The target is a bacterial protein named as a methylated-DNA-[protein]-cysteine S-methyltransferase DNA-binding domain-containing protein; the sequence shown may be only one of its domains.

Target: MKHVKDKYRGKTVYFHVLAELVRAAQYRGSTTYQDIAMIIGLPASGSHMGRETGQILGEISEDEVAADRPMLSSVAVGINGKPGSGFFSLARDLGLLQAGEDEVGFWQRQREGAYQAWKRPLPTTTKTAELIDKE
Starting nanobody, numbered straight along the chain rather than by an antibody scheme: EVQLVESGGGTVQPGGSLRLSCEVSGTISYNSIMGWDRQAPGKQRELVATITYDGYIKYADSVKGRFAISRDKDKNTVYLEMNNLKPEDTAVYYCDVSRISGRDFRRRTSWGQGTQVTVSS

This is the structural model for those sequences.
Amino acid sequence: MKHVKDKYRGKTVYFHVLAELVRAAQYRGSTTYQDIAMIIGLPASGSHMGRETGQILGEISEDEVAADRPMLSSVAVGINGKPGSGFFSLARDLGLLQAGEDEVGFWQRQREGAYQAWKRPLPTTTKTAELIDKE
Amino acid sequence: EVQLVESGGGTVQPGGSLRLSCEVSGTISYNSIMGWDRQAPGKQRELVATITYDGYIKYADSVKGRFAISRDKDKNTVYLEMNNLKPEDTAVYYCDVSRISGRDFRRRTSWGQGTQVTVSS
Repeated sequence: MKHVKDKYRGKTVYFHVLAELVRAAQYRGSTTYQDIAMIIGLPASGSHMGRETGQILGEISEDEVAADRPMLSSVAVGINGKPGSGFFSLARDLGLLQAGEDEVGFWQRQREGAYQAWKRPLPTTTKTAELIDKE
Repeated sequence: EVQLVESGGGTVQPGGSLRLSCEVSGTISYNSIMGWDRQAPGKQRELVATITYDGYIKYADSVKGRFAISRDKDKNTVYLEMNNLKPEDTAVYYCDVSRISGRDFRRRTSWGQGTQVTVSS
């Protein structure tokens, strides 16, 4: 059973937000709900912004979990530097966050997992580097 | 999809120790939960211990302080160290792995065939 409605899946904006999350993960950083709101064309604050950013982050994270990757929304935070309650609610619904488990510890492990899943590959050989130099 | 092979069971005196191993073939992912259940004759199967991919551990009250679950990520193996064993620990012990796969978001569990643990004098 799906836990999140299909509102943004398959639309260009989904991929714009996905790209922002992946960028943050690749550099072991974070993005903000405000930046995501701007990507989807909403004001940086307000209840409508909160609902829509939560919706698209939920859809993306649900898809990532189904693909055997951590919740990518773990790299998105509010002004306080922490994920919103929607992150933890979805994590419980998906059976990832166990009853009695520390939420902050869970979040930090999900975020580290996302960093690992999306880190860029290292250069393979010296021969490859030499070839690039000659071009 | 996932295949599980338990080993390490046997007969031991009360107060003794055993270490169960579970070799997991197939994918263990970030949404996986690994664990051990047991079933004594004439009783319902009960949860003994679980460990999430991230390492969050839970134990049944009856085994806390005596049993330790762990995993070796490199060998794709889950362990159950059982100490201070009691006659009531006698059971068939099953390794299990659950994960969410596919777009239906259902959690599916695989079990091994079980290994017998007998605690008797």

Every structure and every change in binding described here is computed; none of it has been measured.

Q: The baseline, meaning the best design so far, is at first the starting nanobody. Are Tyr56→Ser in CDR2 and Phe105→Tyr in CDR3, made together, harmful or helpful?

A: Harmful, apparently: the mutant is predicted to bind worse. Ser removes an aromatic ring at 56, while Tyr keeps the ring at 105 and adds a hydroxyl. Neither the baseline nor the mutant has a reliably modelled position on the target, so the contacts can't say which edit matters. The baseline is unchanged.

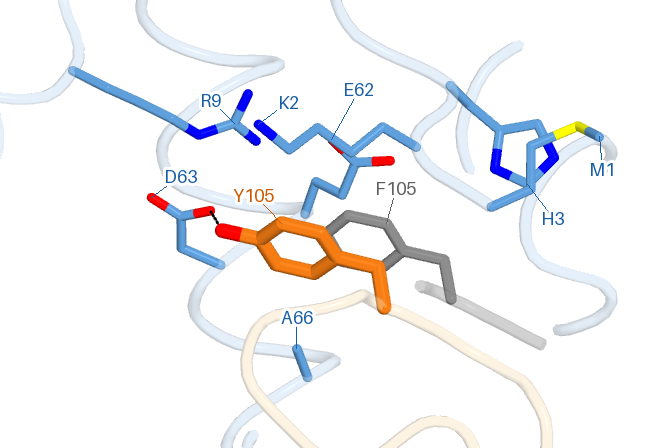
Close-up of the Phe105→Tyr edit, with the old side chain in gray, the new one in orange and target residues Met1, Lys2, His3, Arg9, Glu62, Asp63 and Ala66 in blue. Here and below, any dashes link polar atoms that lie close in one sampled model; some don't hold up in repeat predictions, and the text doesn't count them.

Q: Is the mutant with Tyr30→His in CDR1 and Arg99→Phe in CDR3 a stronger binder than the baseline?

A: No, weaker, by prediction. His30 is smaller and more polar than Tyr, and Phe99 replaces a positive charge with a greasy ring. The model again settles on no trustworthy placement before or after, so the cause stays open. Both edits are dropped.

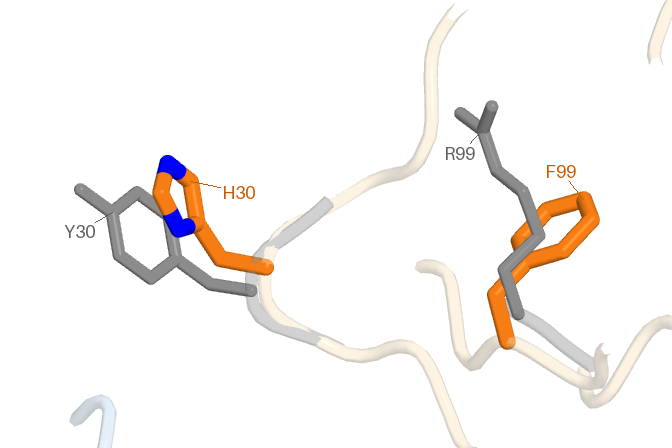
Close-up of Tyr30→His and Arg99→Phe, with the old binder laid onto the new pose and no target residue close enough to be drawn.

Q: How does the pairing of Tyr30→Gly in CDR1 with Phe105→Leu in CDR3 look for binding?

A: Poor; predicted binding deteriorates. Both edits remove an aromatic ring: Gly30 has no side chain at all, and Leu105 is greasy but not flat. Losing that surface may be what hurts, though without a dependable pose this is only a guess, and the two edits can't be separated. The baseline is still the starting nanobody.

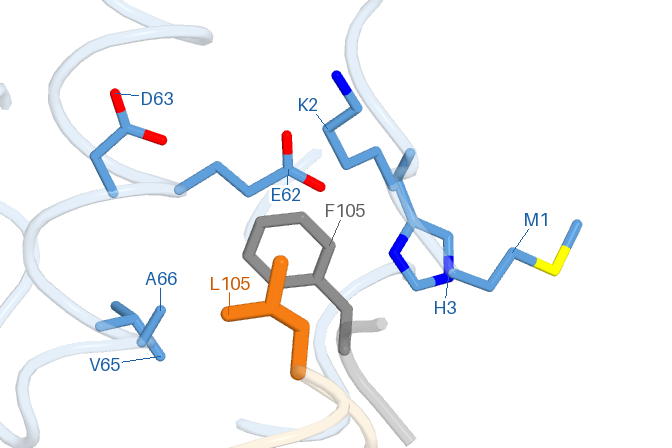
Close-up of the Phe105→Leu edit, with target residues Met1, Lys2, His3, Glu62, Asp63, Val65 and Ala66 drawn.

Q: I'm sorry to bother you, but could you say whether Asn31→Asp, a single edit in CDR1, is a favourable change for binding the target?

A: No, unfavourable, according to the prediction. Asp is almost the same size as Asn but carries a negative charge. Since this is the only edit, the drop belongs to it. What the charge meets on the target is unclear, because neither version is placed with confidence. Asn31 stays in the baseline.

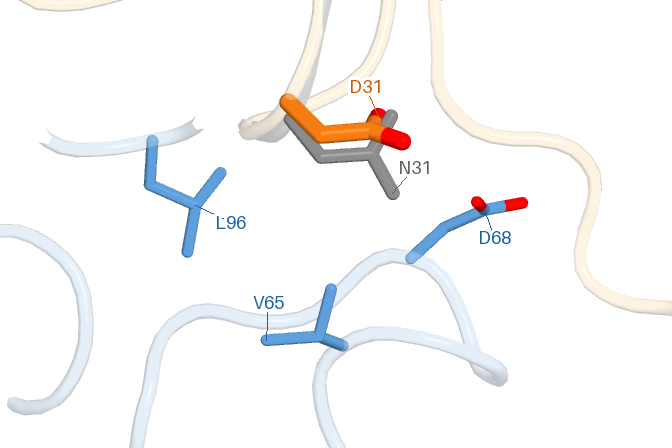
Close-up of the Asn31→Asp edit, with target residues Val65, Asp68 and Leu96 drawn.

Q: Would Tyr30→Phe and Asn31→His, neighbours in CDR1, strengthen how the binder grips the target?

A: Yes, the pair is predicted to strengthen binding, and the model now commits to a pose. Phe30 lies against the target's Pro70, Gln110 and Gly113. His31 nestles among Val65, Asp68, Arg69 and Leu96, and its side chain hydrogen-bonds to the backbone of Arg69. A ring that is both flat and polar plausibly suits this mixed patch. The edits came together, so neither can claim the gain alone. Both are carried forward into the new baseline.

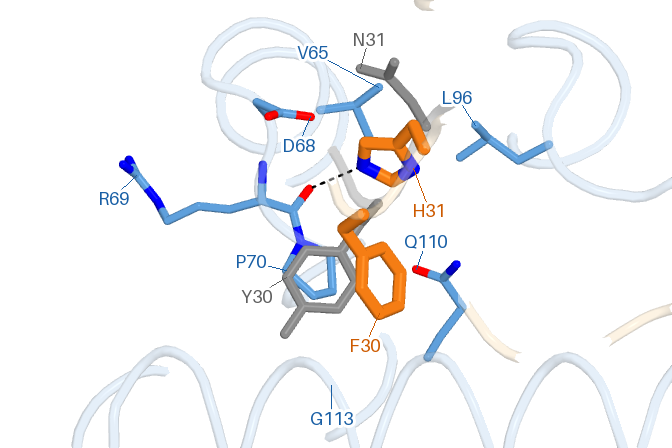
Close-up of Tyr30→Phe and Asn31→His, with target residues Val65, Asp68, Arg69, Pro70, Leu96, Gln110 and Gly113 drawn.

Q: Would you expect Arg107→Leu in CDR3 to loosen this binder's hold on the target?

A: Yes, it loosens it by a large margin in the prediction, and the confident pose is lost. Leu gives up Arg's charge and its ability to hydrogen-bond. Yet Arg107 makes only a marginal contact with the target's Gly95 in the baseline, too little to account for so big a drop. Arg107 stays.

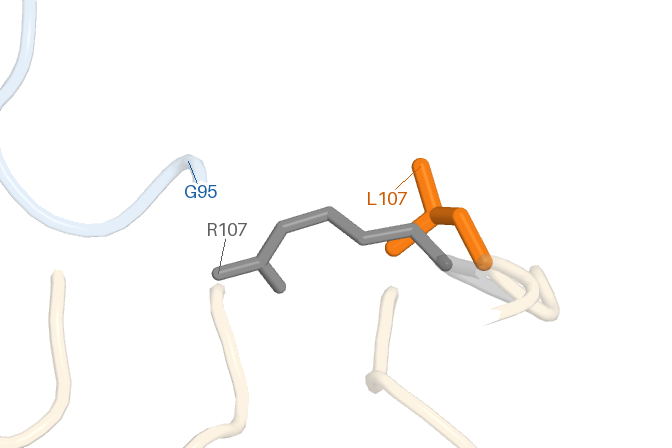
Close-up of the Arg107→Leu edit, with the variant laid onto the earlier design's pose and target residue Gly95 drawn.

Q: Are Ser29→Tyr and His31→Val, both in CDR1, harmful or helpful?

A: Harmful, apparently, and the predicted loss is large. In the baseline, Ser29 sits against the target's Asp68 and hydrogen-bonds to it, while His31 touches Val65, Asp68, Arg69 and Leu96 and bonds to Arg69's backbone. The mutant has no reliable pose. Val's side chain cannot hydrogen-bond, which may be part of the trouble, but bulky Tyr29 arrived at the same time. The baseline keeps Ser29 and His31.

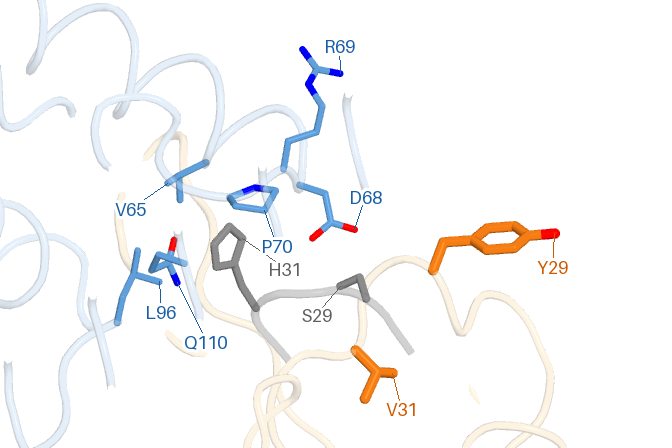
Close-up of Ser29→Tyr and His31→Val, with the variant laid onto the earlier design's pose and target residues Val65, Asp68, Arg69, Pro70, Leu96 and Gln110 drawn.

Q: Is the mutant with Phe30→Tyr in CDR1 and Asp54→Glu in CDR2 a stronger binder than the baseline?

A: No, it is predicted to be weaker. Phe30 rests on the target's Pro70, Gln110 and Gly113, and Asp54 forms a salt bridge with the target's Arg109. Glu keeps the negative charge, so charge alone doesn't explain the result; its extra length may fit less well. Tyr30 could equally be responsible, and the mutant's pose is too uncertain to decide. Neither edit is kept.

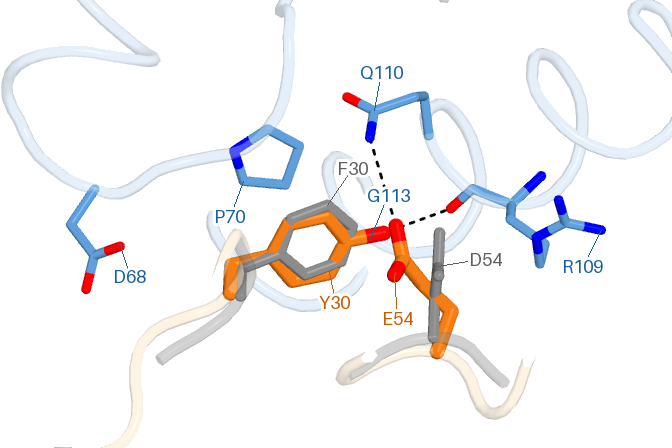
Close-up of Phe30→Tyr and Asp54→Glu, with target residues Asp68, Pro70, Arg109, Gln110 and Gly113 drawn.

Q: How do Ser29→His and His31→Met, together in CDR1, look for binding?

A: Poor; predicted binding deteriorates sharply. The baseline's Ser29 contact with Asp68 and the His31 contacts with Val65, Asp68, Arg69 and Leu96 can no longer be counted on, since the mutant isn't confidently placed. Met is greasy and flexible and lacks the polar ring His31 uses to reach Arg69's backbone, a likely handicap. How much is due to His29 is unknown. The baseline stands.

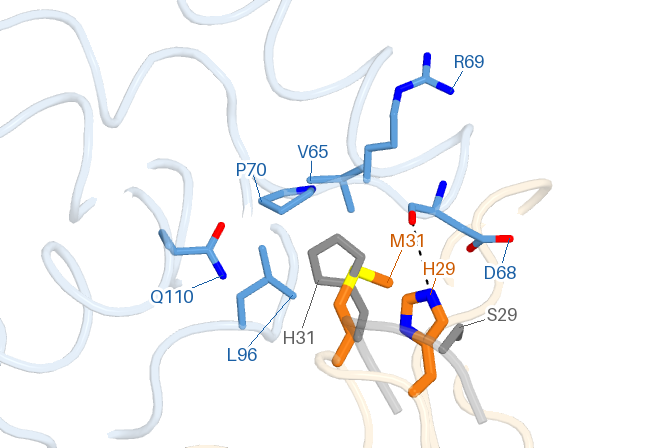
Close-up of Ser29→His and His31→Met, with target residues Val65, Asp68, Arg69, Pro70, Leu96 and Gln110 drawn.

Q: I'm sorry to bother you again, but could you say whether Ser29→Glu with Ile33→Pro, both in CDR1, is a favourable change for binding the target?

A: No, clearly unfavourable, with a large predicted loss. Ser29 hydrogen-bonds to the target's Asp68, and Glu would put a second negative charge beside it, so repulsion is a reasonable suspect. Ile33 only grazes Gln98, but its swap for Pro can't be ruled out as a cause. The mutant has no dependable pose, and the baseline is unchanged.

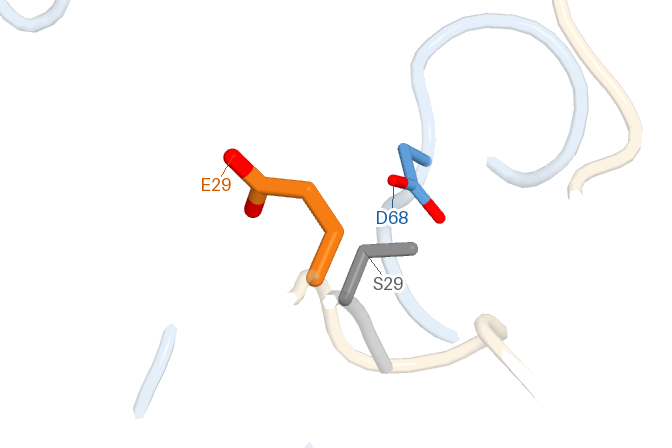
Close-up of the Ser29→Glu edit, with target residue Asp68 drawn.

Q: Would Asp104→Arg and Phe105→Tyr, side by side in CDR3, strengthen how the binder grips the target?

A: No, the pair is predicted to weaken the grip. Phe105 is buried against the target's His3, Glu62, Val65, Ala66 and Leu94, whereas Asp104 makes only glancing contact with Met1. Tyr's added hydroxyl may be unwelcome among the greasy members of that group, but the charge reversal at 104 came with it. The mutant's pose is unreliable, and both edits are dropped.

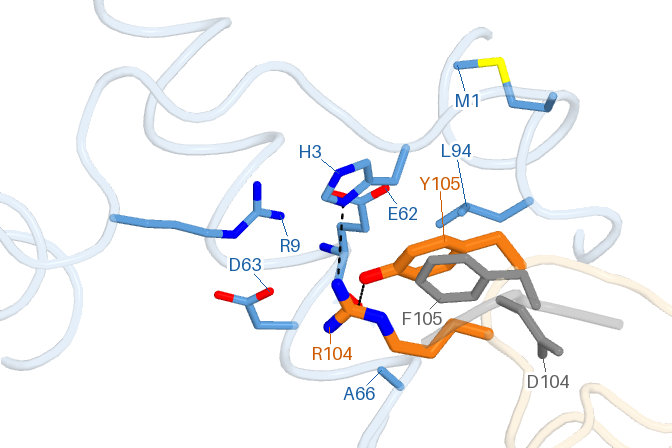
Close-up of Asp104→Arg and Phe105→Tyr, with target residues Met1, His3, Arg9, Glu62, Asp63, Ala66 and Leu94 drawn.

Q: Would you expect Asp104→Thr in CDR3, made alone, to loosen this binder's hold on the target?

A: No, it is predicted to tighten it. Thr is uncharged where Asp was negative, yet both only brush the target's Met1. The contacts therefore don't explain the gain, though as a single edit it does earn the credit. Thr104 joins Phe30 and His31 in the baseline.

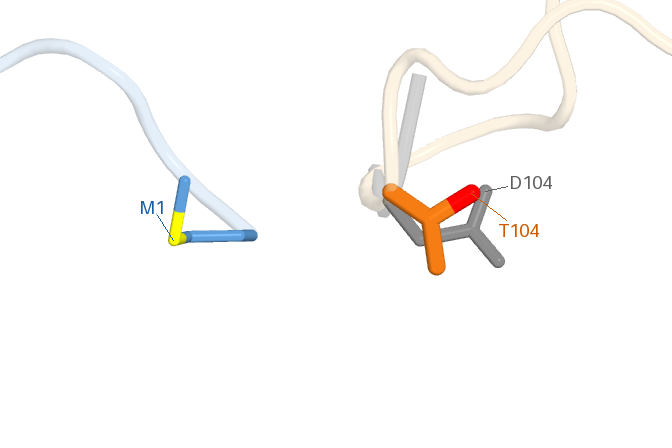
Close-up of the Asp104→Thr edit, with target residue Met1 drawn.

Q: Are Phe30→Tyr in CDR1 and Phe105→Tyr in CDR3, made together, harmful or helpful?

A: Harmful, apparently: binding is predicted to worsen, this time with a pose clear enough to read. Tyr30 keeps Pro70 and Gly113 but loses Gln110; its side chain bonds to Arg109's backbone, and its own backbone bonds to Asp68. Tyr105 gains a hydrogen bond to Asp63 and touches Lys2, but gives up Met1, Val65 and Leu94. Nearby, the binder's Arg103 loses its salt bridge with Asp63, while Ile100 picks up Val65. The new polar contacts seemingly don't repay the greasy ones lost. Both Phe residues stay.

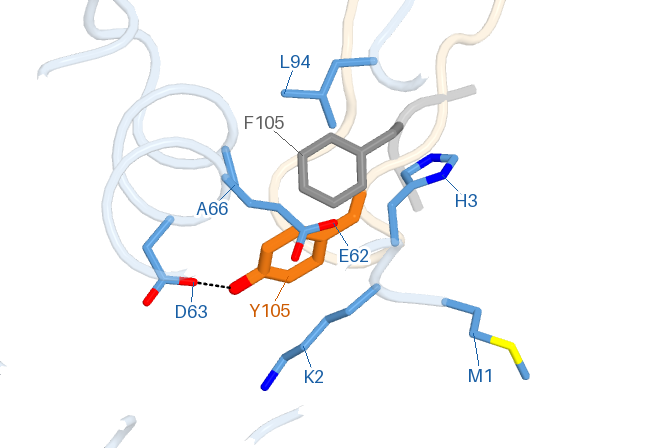
Close-up of the Phe105→Tyr edit, with target residues Met1, Lys2, His3, Glu62, Asp63, Ala66 and Leu94 drawn.

Q: Is the mutant with Arg103→Trp and Thr104→Ala, both in CDR3, a stronger binder than the baseline?

A: No, weaker, by prediction. Arg103 pairs with the target's Asp63 and touches Ala66, though it also sits near the like-charged Arg9. Trp103 touches more of the target, namely Lys2, Glu62, Asp63 and Ala66, and adds a backbone-to-backbone hydrogen bond with Met1. It can't replace the salt bridge, which may count against it. Ala104 still just skims Met1. The edits can't be told apart, and neither is kept.

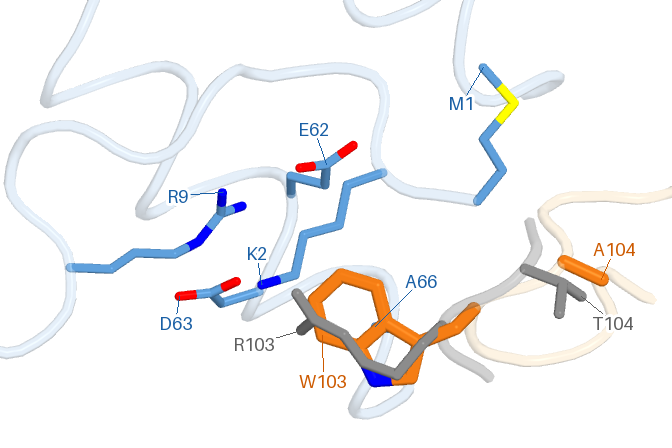
Close-up of Arg103→Trp and Thr104→Ala, with target residues Met1, Lys2, Arg9, Glu62, Asp63 and Ala66 drawn.

Q: How does Thr52→Arg in CDR2, combined with Arg99→Lys in CDR3, look for binding?

A: Promising: predicted binding improves by a large margin. Thr52 had no lasting contact. Arg52 forms a salt bridge with the target's Glu101, and its side chain hydrogen-bonds to Leu96's backbone, despite lying near the like-charged Arg109. The binder's Tyr56 also comes to rest on Gln98. Position 99 has no steady contact before or after, so the new charge pairing at 52 is the likelier source of the gain, though the edits were never separated. Both enter the baseline.

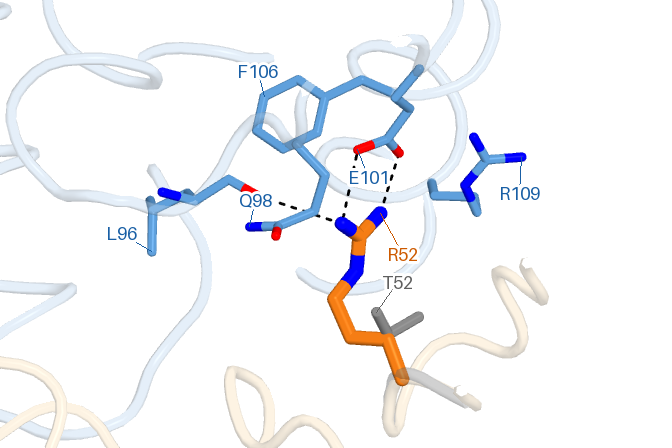
Close-up of the Thr52→Arg edit, with target residues Leu96, Gln98, Glu101, Phe106 and Arg109 drawn.

Q: I'm sorry to bother you once more, but could you say whether Arg103→Ser, alone in CDR3, is a favourable change for binding the target?

A: Neutral, neither favourable nor harmful in the prediction. In this baseline Arg103 merely grazes the target's His3, so there is little to lose. Ser103 offers a backbone-to-backbone hydrogen bond with Met1, with no visible benefit. The baseline keeps Arg103.

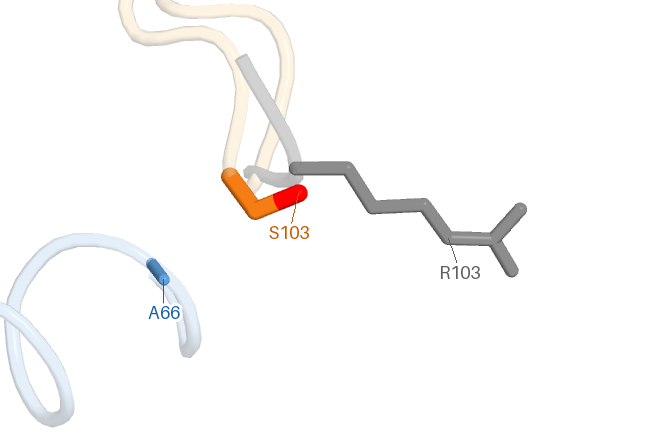
Close-up of the Arg103→Ser edit, with target residue Ala66 drawn.

Q: Would Tyr53→Gly in CDR2, together with Arg103→Ser in CDR3, strengthen how the binder grips the target?

A: No, predicted binding stays roughly where it was. Position 53 has no steady contact with either residue, which fits the small effect. Ser103 again makes the backbone bond with Met1, while the binder's Tyr56 loses its contact with Gln98. Neither edit is adopted.

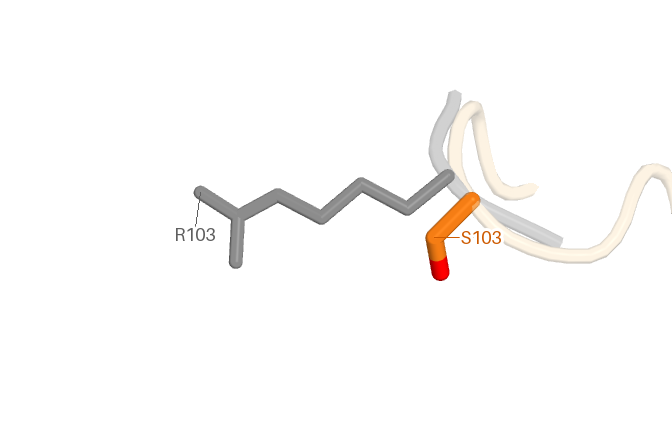
Close-up of the Arg103→Ser edit, with no target residue close enough to be drawn.

The best design overall is therefore the one carrying Tyr30→Phe, Asn31→His, Thr52→Arg, Arg99→Lys and Asp104→Thr, predicted to bind far better than the start.

Final nanobody: EVQLVESGGGTVQPGGSLRLSCEVSGTISFHSIMGWDRQAPGKQRELVATIRYDGYIKYADSVKGRFAISRDKDKNTVYLEMNNLKPEDTAVYYCDVSKISGRTFRRRTSWGQGTQVTVSS

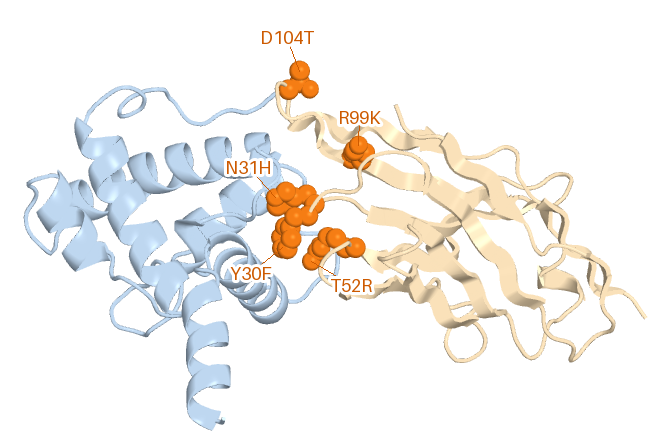
The whole final complex, with the target in pale blue, the binder in pale orange and the side chains that differ from the start as orange spheres.

Q: What does this target want from a binder, as far as the predictions go?

A: They favor a greasy aromatic ring at two places. Phe105 fills a pocket lined by Met1, His3, Glu62, Val65, Ala66 and Leu94, and Phe30 covers Pro70, Gln110 and Gly113. Tyr at either position appears only in mutants that lose, but always alongside another edit.

Between them, the predictions favor a small polar Ser29 beside Asp68, and His31, whose side chain bonds to Arg69's backbone. Larger residues at 29 and greasy ones at 31 were tried only in pairs, all far worse. A negative charge here looks unwise: Asp31 loses on its own, and Glu29 loses in company.

In CDR2, charges that complement the target look useful: Arg52 for Glu101 and Asp54 near Arg109, with Tyr56 resting across Gln98, Glu101 and Arg109. In CDR3, Arg107 is worth keeping, since replacing it alone with Leu is costly; in the final model its side chain bonds to Gly95's backbone. Thr104 is favored over Asp for reasons the contacts don't show, and position 103 tolerates Ser.